# Mutating a helical minibinder against the copper chaperone PCu(A)C

Target, PCu(A)C from Gammaproteobacteria: MIKLMKTTAIALIAFMLSPLSLAHEYEAGKIHIDHPWSREAPPNAPVIGGFFQLSNLGDADDALIAASTPIADRVEIHTHTKEDGMMKMIKIDEVVVEPQQKVEFKPGGFHLMIFNPTQTLKEGDRFPVTLTFKKAGKVEVEMAVEKKDHMEKHTHHH

Starting minibinder, 67 residues: QSLRERYYNQFLFAHLFAQQLVGDDEDDKKEFGEIIQEGKANIKNAEKLKEILEKLKKFVEKLKAAQ

In silico complex, binder last:
């Protein structure tokens, strides 16, 4: 009985955005945003991370300068550094994206810090984030909540 | 700048890192949530934050060892 896979793969592709079609790109002028995602988080998490790839297909610099979401108090743009052998997060004011450059927001790199989210985040959930670019302006993206990928689907009896 | 603020910044970083490691084990998810709730409840107490941060670091090491 393969109802879940058949139903998901066949029925939904024809009539709506496929949940498996994660190549959903967003555009703000010449800026392309690819694969916006976040990780599952426990209830009442103090922060969650936001990740995506930025591409500047234009001929001039642009920069990500702000982000916001209705599900949280505030969003900050962060990177991290090592100070005295300890990892430390640093808030930054902008991420410049040069012409033809790709900049990745990823765990361990640039990322959004989303403070005090008002909802529990589970795999398959989506939430809106508005990204503000210095030149391109505002664009709303949908963050897809993902879980850590494990091989536990084949878990046998202990 | 303050000890409280330093510990809470490190706690937030460790929390984000643990989010990348925690899987579907319900006991791990419960433990993770309890540590996070404890950290939030003690945001104004540097000594308790230090203790909770160490607990979170040990939890992260447990997750890393479990692969």
């Amino acid at each position: 009985m393969i109802k879940l896979m058949k139903t998901t793969a066949i029925a939904l592709i024809a009539f709506m955005l496929s949940p498996l079609s994660l190549a959903h790109e967003y555009e703000a002028g010449k800026i392309h945003i690819d694969h916006p995602w976040s990780r599952e988080a426990p209830p009442n998490a103090p922060v969650i991370g936001g990740f995506f790839q930025l591409s500047n297909l234009g001929d001039a610099d642009d920069a990500l300068i702000a982000a916001s979401t209705p599900i949280a108090d505030r969003v900050e743009i962060h990177t991290h550094t090592k100070e005295d052998g300890m990892m430390k997060m640093i808030k930054i004011d902008e991420v410049v994206v040069e012409p033809q450059q790709k900049v990745e927001f990823k765990p361990g790199g640039f990322h959004l810090m989303i403070f005090n989210p008002t909802q529990t985040l589970k795999e398959g959930d989506r939430f809106p984030v508005t990204l503000t670019f210095k030149k391109a302006g505002k664009v709303e993206v949908e963050m897809a909540v993902e879980k850590k990928d494990h091989m536990e689907k084949h878990t046998h009896h202990h | 700048q303050s000890l409280r603020e330093r510990y809470y910044n490190q706690f937030l970083f460790a929390h984000l890192f643990a989010q990348q490691l925690v899987g579907d084990d319900e006991d791990d998810k419960k433990e993770f949530g309890e540590i996070i709730q404890e950290g939030k409840a003690n945001i104004k107490n540097a000594e308790k934050l230090k203790e909770i941060l160490e607990k979170l670091k040990k939890f992260v090491e447990k997750l890393k060892a479990a692969q």

The site combines a strand surface, including target Val47, Ile48, Met89 and Met113, with a proline-rich loop running from Glu40 to Pro46. The binder's first helix presents Leu12, Phe13, His15, Leu16, Gln19 and Gln20 to it, while Phe32, Ile36 and Lys40 on the second helix meet the loop.

All structures and binding outcomes here are computational predictions, with nothing measured in an experiment. Each design mutates the baseline, meaning the best binder so far, and is compared with it.

## Leu12 to Arg and Phe13 to Tyr

With Leu12 to Arg and Phe13 to Tyr, computed binding goes down sharply. In the baseline, Leu12 rests on target Pro46 and Val47, and Phe13 on target His80, Met87 and Met89. The mutant cannot be placed reliably. Burying a charge on a nonpolar patch is a plausible cause, though the arginine is not tested alone.

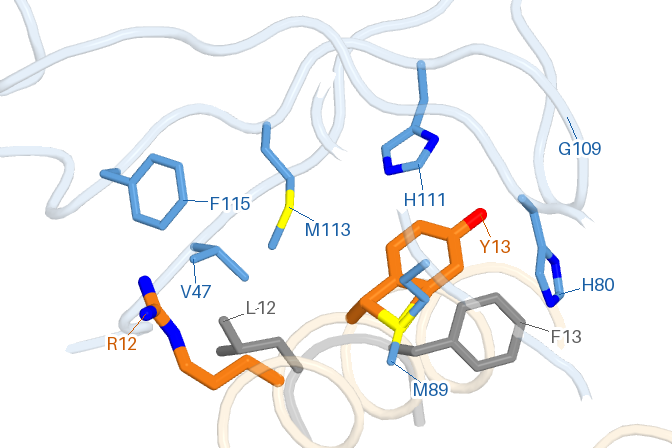
Leu12 to Arg and Phe13 to Tyr, with old side chains gray, new ones orange, and target residues including Val47, His80 and Met89 blue. Only one of the repeated predictions is pictured each time, with dashes for its possible hydrogen bonds; the description keeps to bonds found in a majority of the models.

## Gly33 to Ala

Gly33 to Ala gives a better predicted binder and becomes the baseline. The glycine, in the second helix, has no consistent target contact, and alanine only grazes target Pro42. So little contact suggests that the benefit comes from alanine's greater preference for a helix.

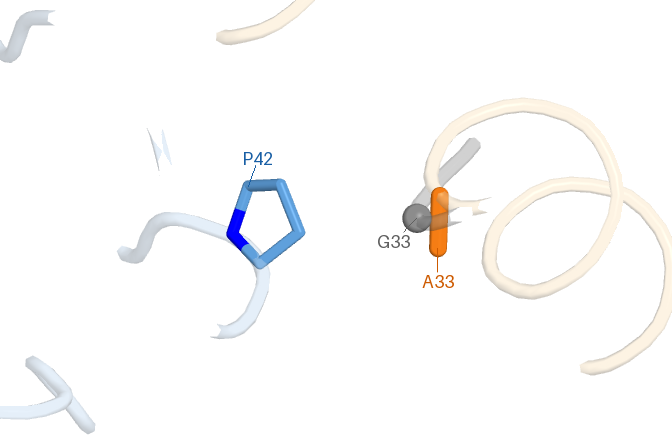
Gly33 to Ala beside target Pro42.

## Gln19 to Leu

Computed binding goes up with Gln19 to Leu, which is carried forward. Glutamine's hydrogen bond to the target Val47 backbone gives way to leucine packing against target Ala41, and binder His15 comes off target Pro42. Nonpolar packing seems to be worth more here than the hydrogen bond, perhaps because an amide pays to shed its water.

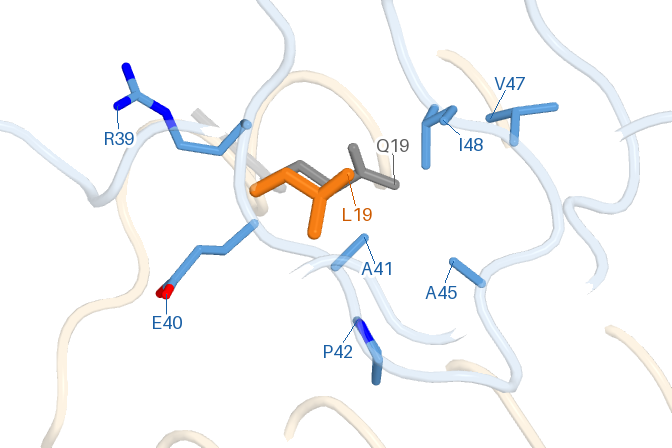
Gln19 to Leu among target Arg39, Ala41, Val47 and Ile48.

## Phe11 to Leu and Leu19 to Arg

Combining Phe11 to Leu with Leu19 to Arg makes a much poorer predicted binder, so neither is kept. No dependable bound arrangement emerges. Phe11 has no regular target partner in the baseline, whereas Leu19 sits against target Ala41, making the long, charged arginine the likelier cause.

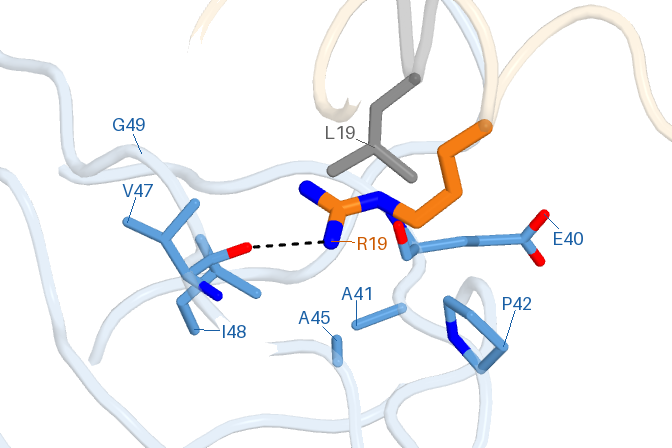
Leu19 to Arg near target Glu40, Ala41 and Ile48.

## His15 to Phe and Val22 to Gln

With His15 to Phe and Val22 to Gln, computed binding goes up sharply, and both enter the baseline. Phenylalanine keeps histidine's packing against target Ala45, Pro46 and Val47 but gives up its hydrogen bond to the Val47 backbone. Binder loop position 22 only brushes target Lys148, before and after.

Elsewhere, binder Leu19 gains target Arg39, and binder Ile36 moves from target Pro46 to Pro42 and Asn44. A nonpolar ring probably suits this loop, although the two mutations cannot be credited separately.

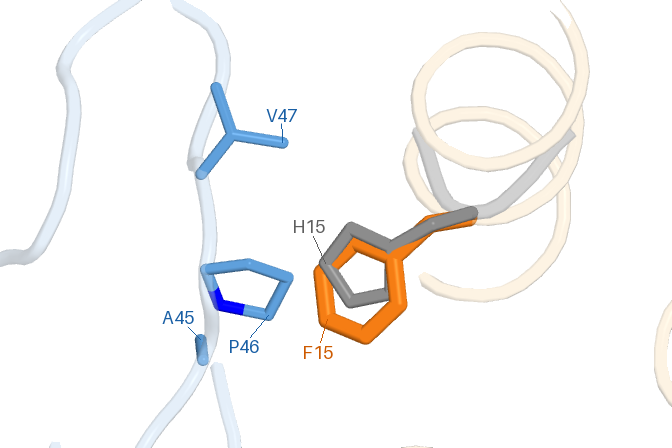
His15 to Phe against target Ala45, Pro46 and Val47.

## Leu19 to Ile and Lys40 to Leu

Leu19 to Ile plus Lys40 to Leu sends computed binding far down, and the baseline stands. Leu19 reaches target Arg39, Ala41 and Ile48, while isoleucine, branched closer to the backbone, retains only Arg39. Binder position 40 trades its packing and backbone hydrogen bond with target Asn44 for contact with Pro46. Binder Asn9 also loses its hydrogen bond to the target Met89 backbone. Either mutation could be responsible.

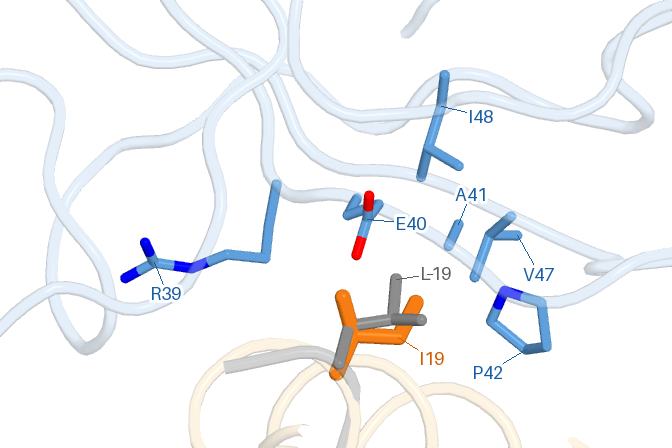
Leu19 to Ile with target Arg39, Ala41 and Ile48.

## Phe11 to Met

The Phe11 to Met design is a poorer predicted binder and is set aside. The ring just skims target Pro46, and methionine makes no lasting contact. That small difference does not readily explain the loss.

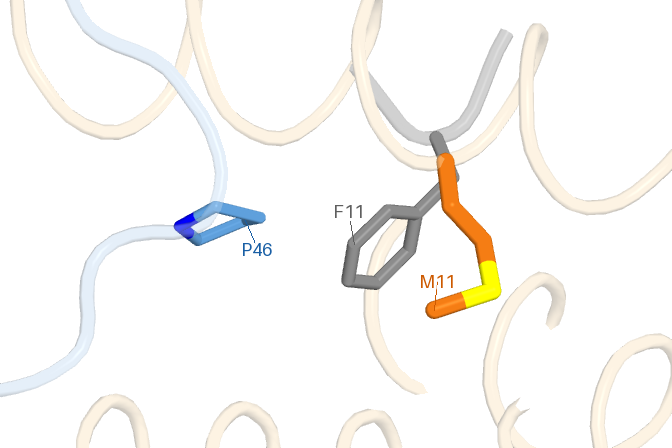
Phe11 to Met beside target Pro46.

## Leu19 to Arg and Gln20 to Asn

Computed binding goes down steeply with Leu19 to Arg and Gln20 to Asn, leaving the baseline in place. Both original residues lie against target Arg39, with Gln20 also hydrogen bonding to it and touching target Pro107. The mutant has no trustworthy placement. Arginine at 19 has now accompanied this result twice, which suggests that a positive charge is unwelcome next to target Arg39.

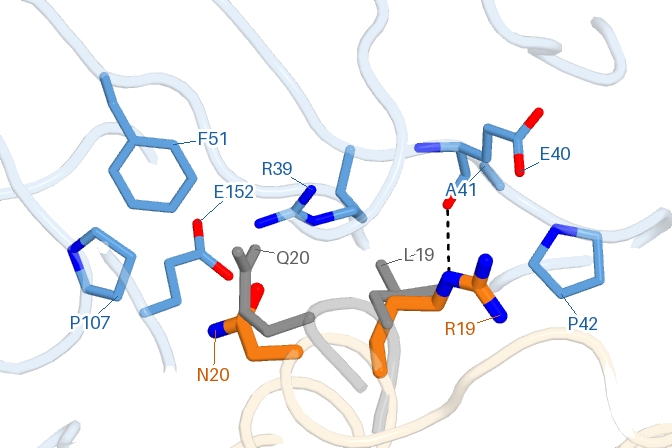
Leu19 to Arg and Gln20 to Asn near target Arg39, Ala41 and Pro107.

## Phe13 to Asn and Leu16 to Tyr

Phe13 to Asn with Leu16 to Tyr leaves computed binding about the same, and the pair is not adopted. Asparagine loses the ring's contact with target His80 but hydrogen bonds to the backbone of target Met87 and Met89. Tyrosine leaves target Val47 and Ile48 for a wider patch including Phe51, His80 and His111, and bonds to the Pro107 backbone. Binder Asn9 and Gln20 lose hydrogen bonds, so gains and losses may cancel.

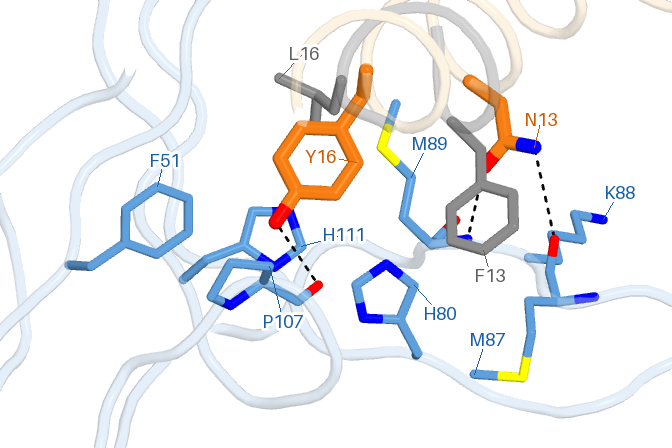
Phe13 to Asn and Leu16 to Tyr among target Phe51, His80, Met87, Met89 and Pro107.

## Asn9 to Tyr and Leu19 to Phe

Asn9 to Tyr and Leu19 to Phe produce a far poorer predicted binder, which is dropped. Position 9 exchanges its bond to the target Met89 backbone for one to Glu76, plus packing against His78 and Phe115. Phe19 leaves target Arg39 and Ile48 and lies along Glu40, Ala41, Pro42 and Lys148.

The whole binder shifts, and its Leu16 loses target Ile48 and Met113. The larger rings appear to win their contacts at the expense of the helix's seating.

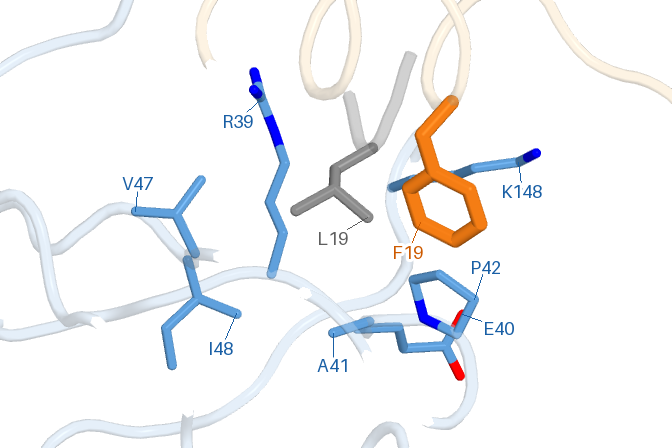
Leu19 to Phe with target Glu40, Ala41, Pro42 and Lys148.

## Phe13 to Met and Ile36 to Thr

Phe13 to Met with Ile36 to Thr is a better predicted binder and takes over as the baseline. Where phenylalanine meets target His80 and Met89, flexible methionine follows the strand through Met87, Lys88 and Met89. Threonine keeps isoleucine's contact with target Pro42 but not Asn44, which now hydrogen bonds to binder Gln37 and Lys40.

A smaller, polar residue at 36 may make room for those bonds, but neither mutation is tested alone. Binder Phe15 also trades target Val47 for Pro42.

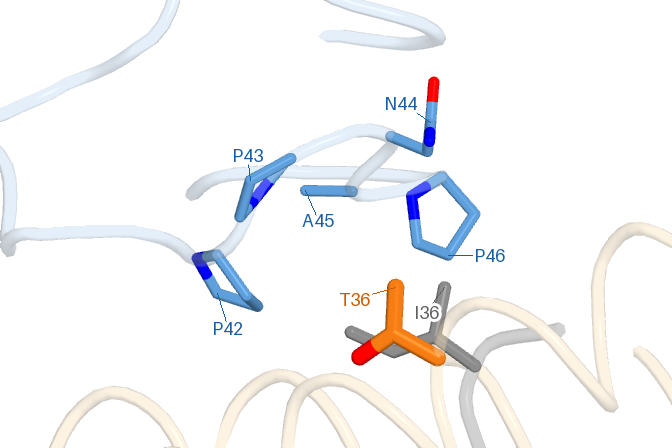
Ile36 to Thr beside the target loop from Pro42 to Pro46.

## Leu19 to Ala and Phe32 to Gln

After Leu19 to Ala and Phe32 to Gln, computed binding goes down heavily, and both are discarded. Baseline Leu19 spans target Arg39, Ala41 and Ile48, and Phe32 covers target Pro42. The mutant finds no convincing position, plausibly because both helices lose hydrophobic bulk at once.

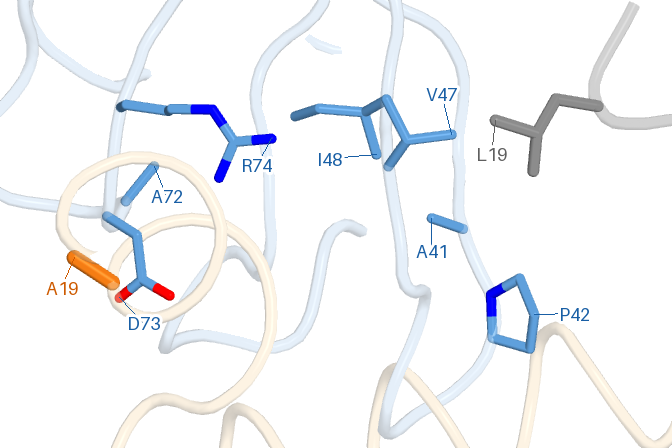
Leu19 to Ala, overlaid on the baseline's pose, near target Ala41, Pro42, Val47 and Ile48.

## Gln20 to Met

Computed binding holds about level with Gln20 to Met, so glutamine stays. Methionine cannot keep the hydrogen bond to target Arg39, but it retains Pro107 and adds packing against Trp37, Arg39 and Phe51. The broader contact apparently makes up for the polar one.

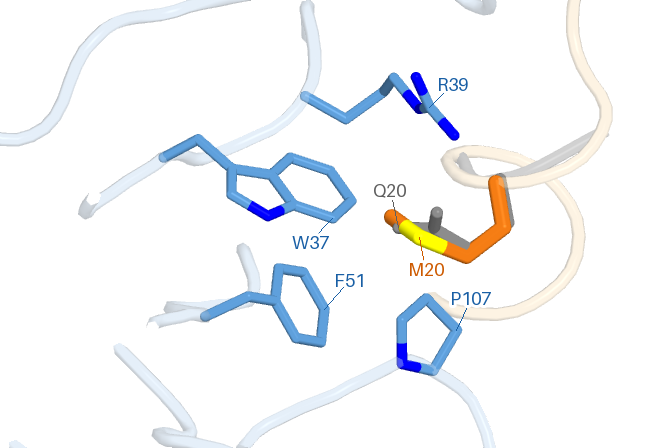
Gln20 to Met among target Trp37, Arg39, Phe51 and Pro107.

## Gln22 to Asn and Phe32 to Tyr

The design with Gln22 to Asn and Phe32 to Tyr is a much poorer predicted binder and is not kept. In the current baseline, Gln22 hydrogen bonds to the target Glu40 backbone. The shorter asparagine loses that bond and merely grazes target Lys148. Tyrosine still covers target Pro42, but binder Thr36 loses that proline and binder Gln37 loses its bond to target Asn44. Either region could account for the drop.

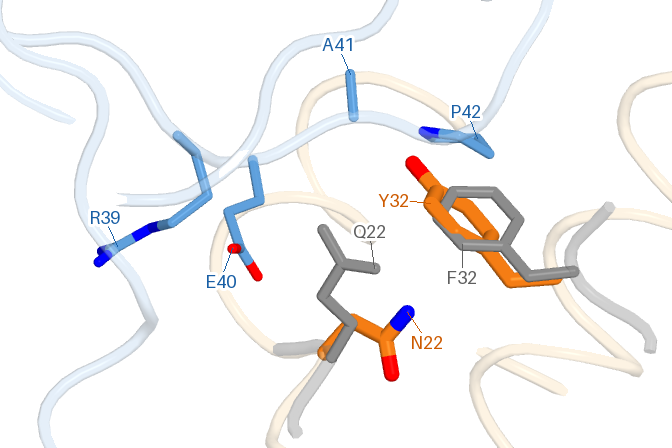
Gln22 to Asn and Phe32 to Tyr near target Glu40, Ala41 and Pro42.

## Phe15 to Leu

Phe15 to Leu takes computed binding down a long way, and phenylalanine is retained. The ring spans target Pro42, Ala45 and Pro46, whereas leucine reaches only Pro46. Binder Gln37 and Lys40 lose their bonds to target Asn44, and new backbone bonds made by binder Asn9 and Gln10 do not compensate. Aromatic faces pack well against prolines, so shape probably matters here as well as hydrophobicity.

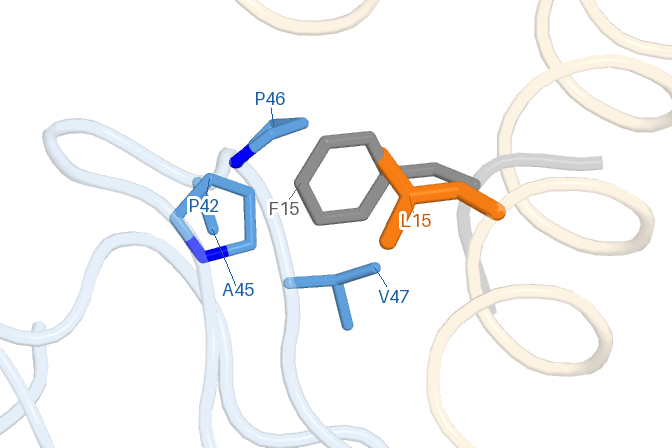
Phe15 to Leu against target Pro42, Ala45, Pro46 and Val47.

## Leu12 to Tyr and Gln20 to Glu

Leu12 to Tyr together with Gln20 to Glu gives a comparable predicted binder, and the baseline is unchanged. Tyrosine keeps leucine's contacts with target Pro46, Val47 and Met113 and adds Phe115. Glutamate turns the hydrogen bond with target Arg39 into a salt bridge. The cost of desolvating these groups, or the lost bond from binder Lys40 to target Asn44, may offset the gains.

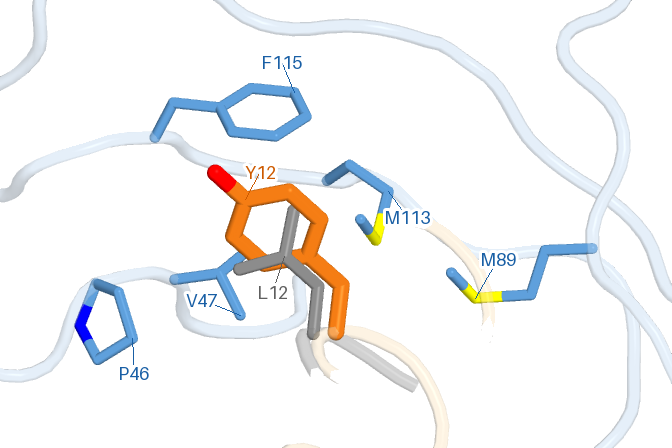
Leu12 to Tyr with target Pro46, Val47, Met113 and Phe115.

## Gln22 to Glu

With Gln22 to Glu alone, computed binding goes down sharply, so glutamine remains. The hydrogen bond to the target Glu40 backbone disappears, leaving a faint touch on target Lys148. Glutamate has the same reach but cannot donate a hydrogen bond, and its charge may be repelled by target Glu40.

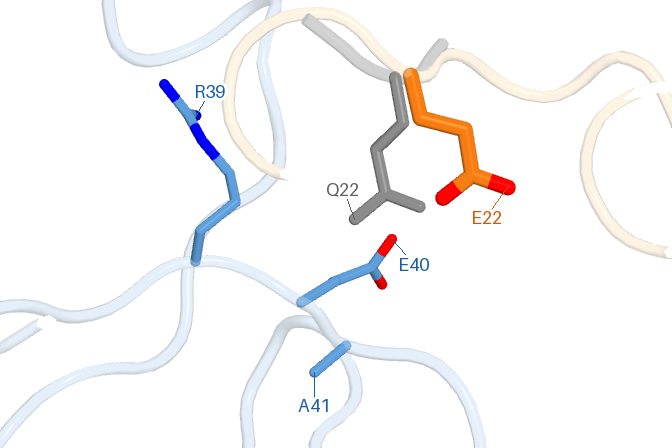
Gln22 to Glu beside target Arg39, Glu40 and Ala41.

## Leu16 to Phe

Leu16 to Phe makes little difference to computed binding and is not carried forward. Both side chains touch target Met89 and Met113, but the ring exchanges Val47 and Ile48 for Gly49, Phe51 and His111. Binder Leu19 and Gln20 lose interactions with target Arg39. As with tyrosine here, the ring seems to fit at some cost to its neighbors.

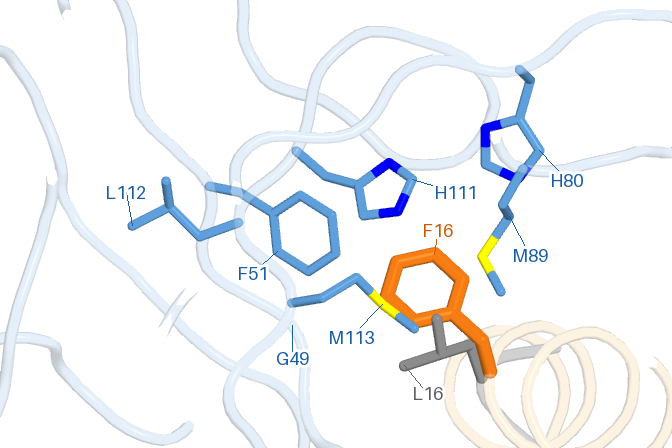
Leu16 to Phe among target Gly49, Phe51, Met89, His111 and Met113.

## The resulting design

The best design carries Phe13 to Met, His15 to Phe, Gln19 to Leu, Val22 to Gln, Gly33 to Ala and Ile36 to Thr. It is a far better predicted binder than the start, with a confidently modelled interface.

Final sequence: QSLRERYYNQFLMAFLFALQLQGDDEDDKKEFAEITQEGKANIKNAEKLKEILEKLKKFVEKLKAAQ

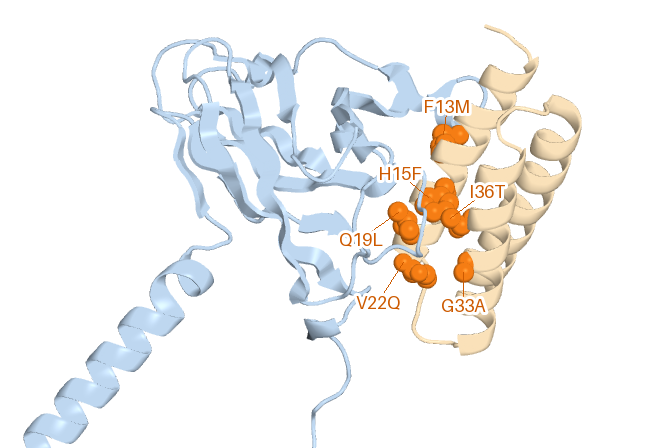
The whole final complex, with the target pale blue, the binder pale orange and side chains that differ from the start as orange spheres.

## What this target wants from a binder

The predictions favor a hydrophobic face on the binder's first helix, fitted closely to the target's proline-rich loop. Single mutations support phenylalanine at 15, across target Pro42, Ala45 and Pro46, and leucine at 19, against Arg39, Ala41 and Ile48. At the edge, binder position 11 does better with Phe than Met.

The positions over the strands look more tolerant. Binder position 16 accepts Leu or Phe, and 20 accepts Gln or Met. Tyr12 with Glu20, and Asn13 with Tyr16, are neutral as pairs, while Met13 is favored together with Thr36.

Around this core, the predictions favor glutamine at 22, bonded to the target Glu40 backbone, and alanine over glycine at 33. In the best model, binder Phe32 and Thr36 cover target Pro42, while binder Gln37 and Lys40 hydrogen bond to target Asn44.

The clearest things to avoid are leucine at 15 and glutamate at 22. Arg at 12, Asn at 22, and Arg, Ile, Phe or Ala at 19 also accompany large predicted losses, although each comes with a second mutation that may share the blame.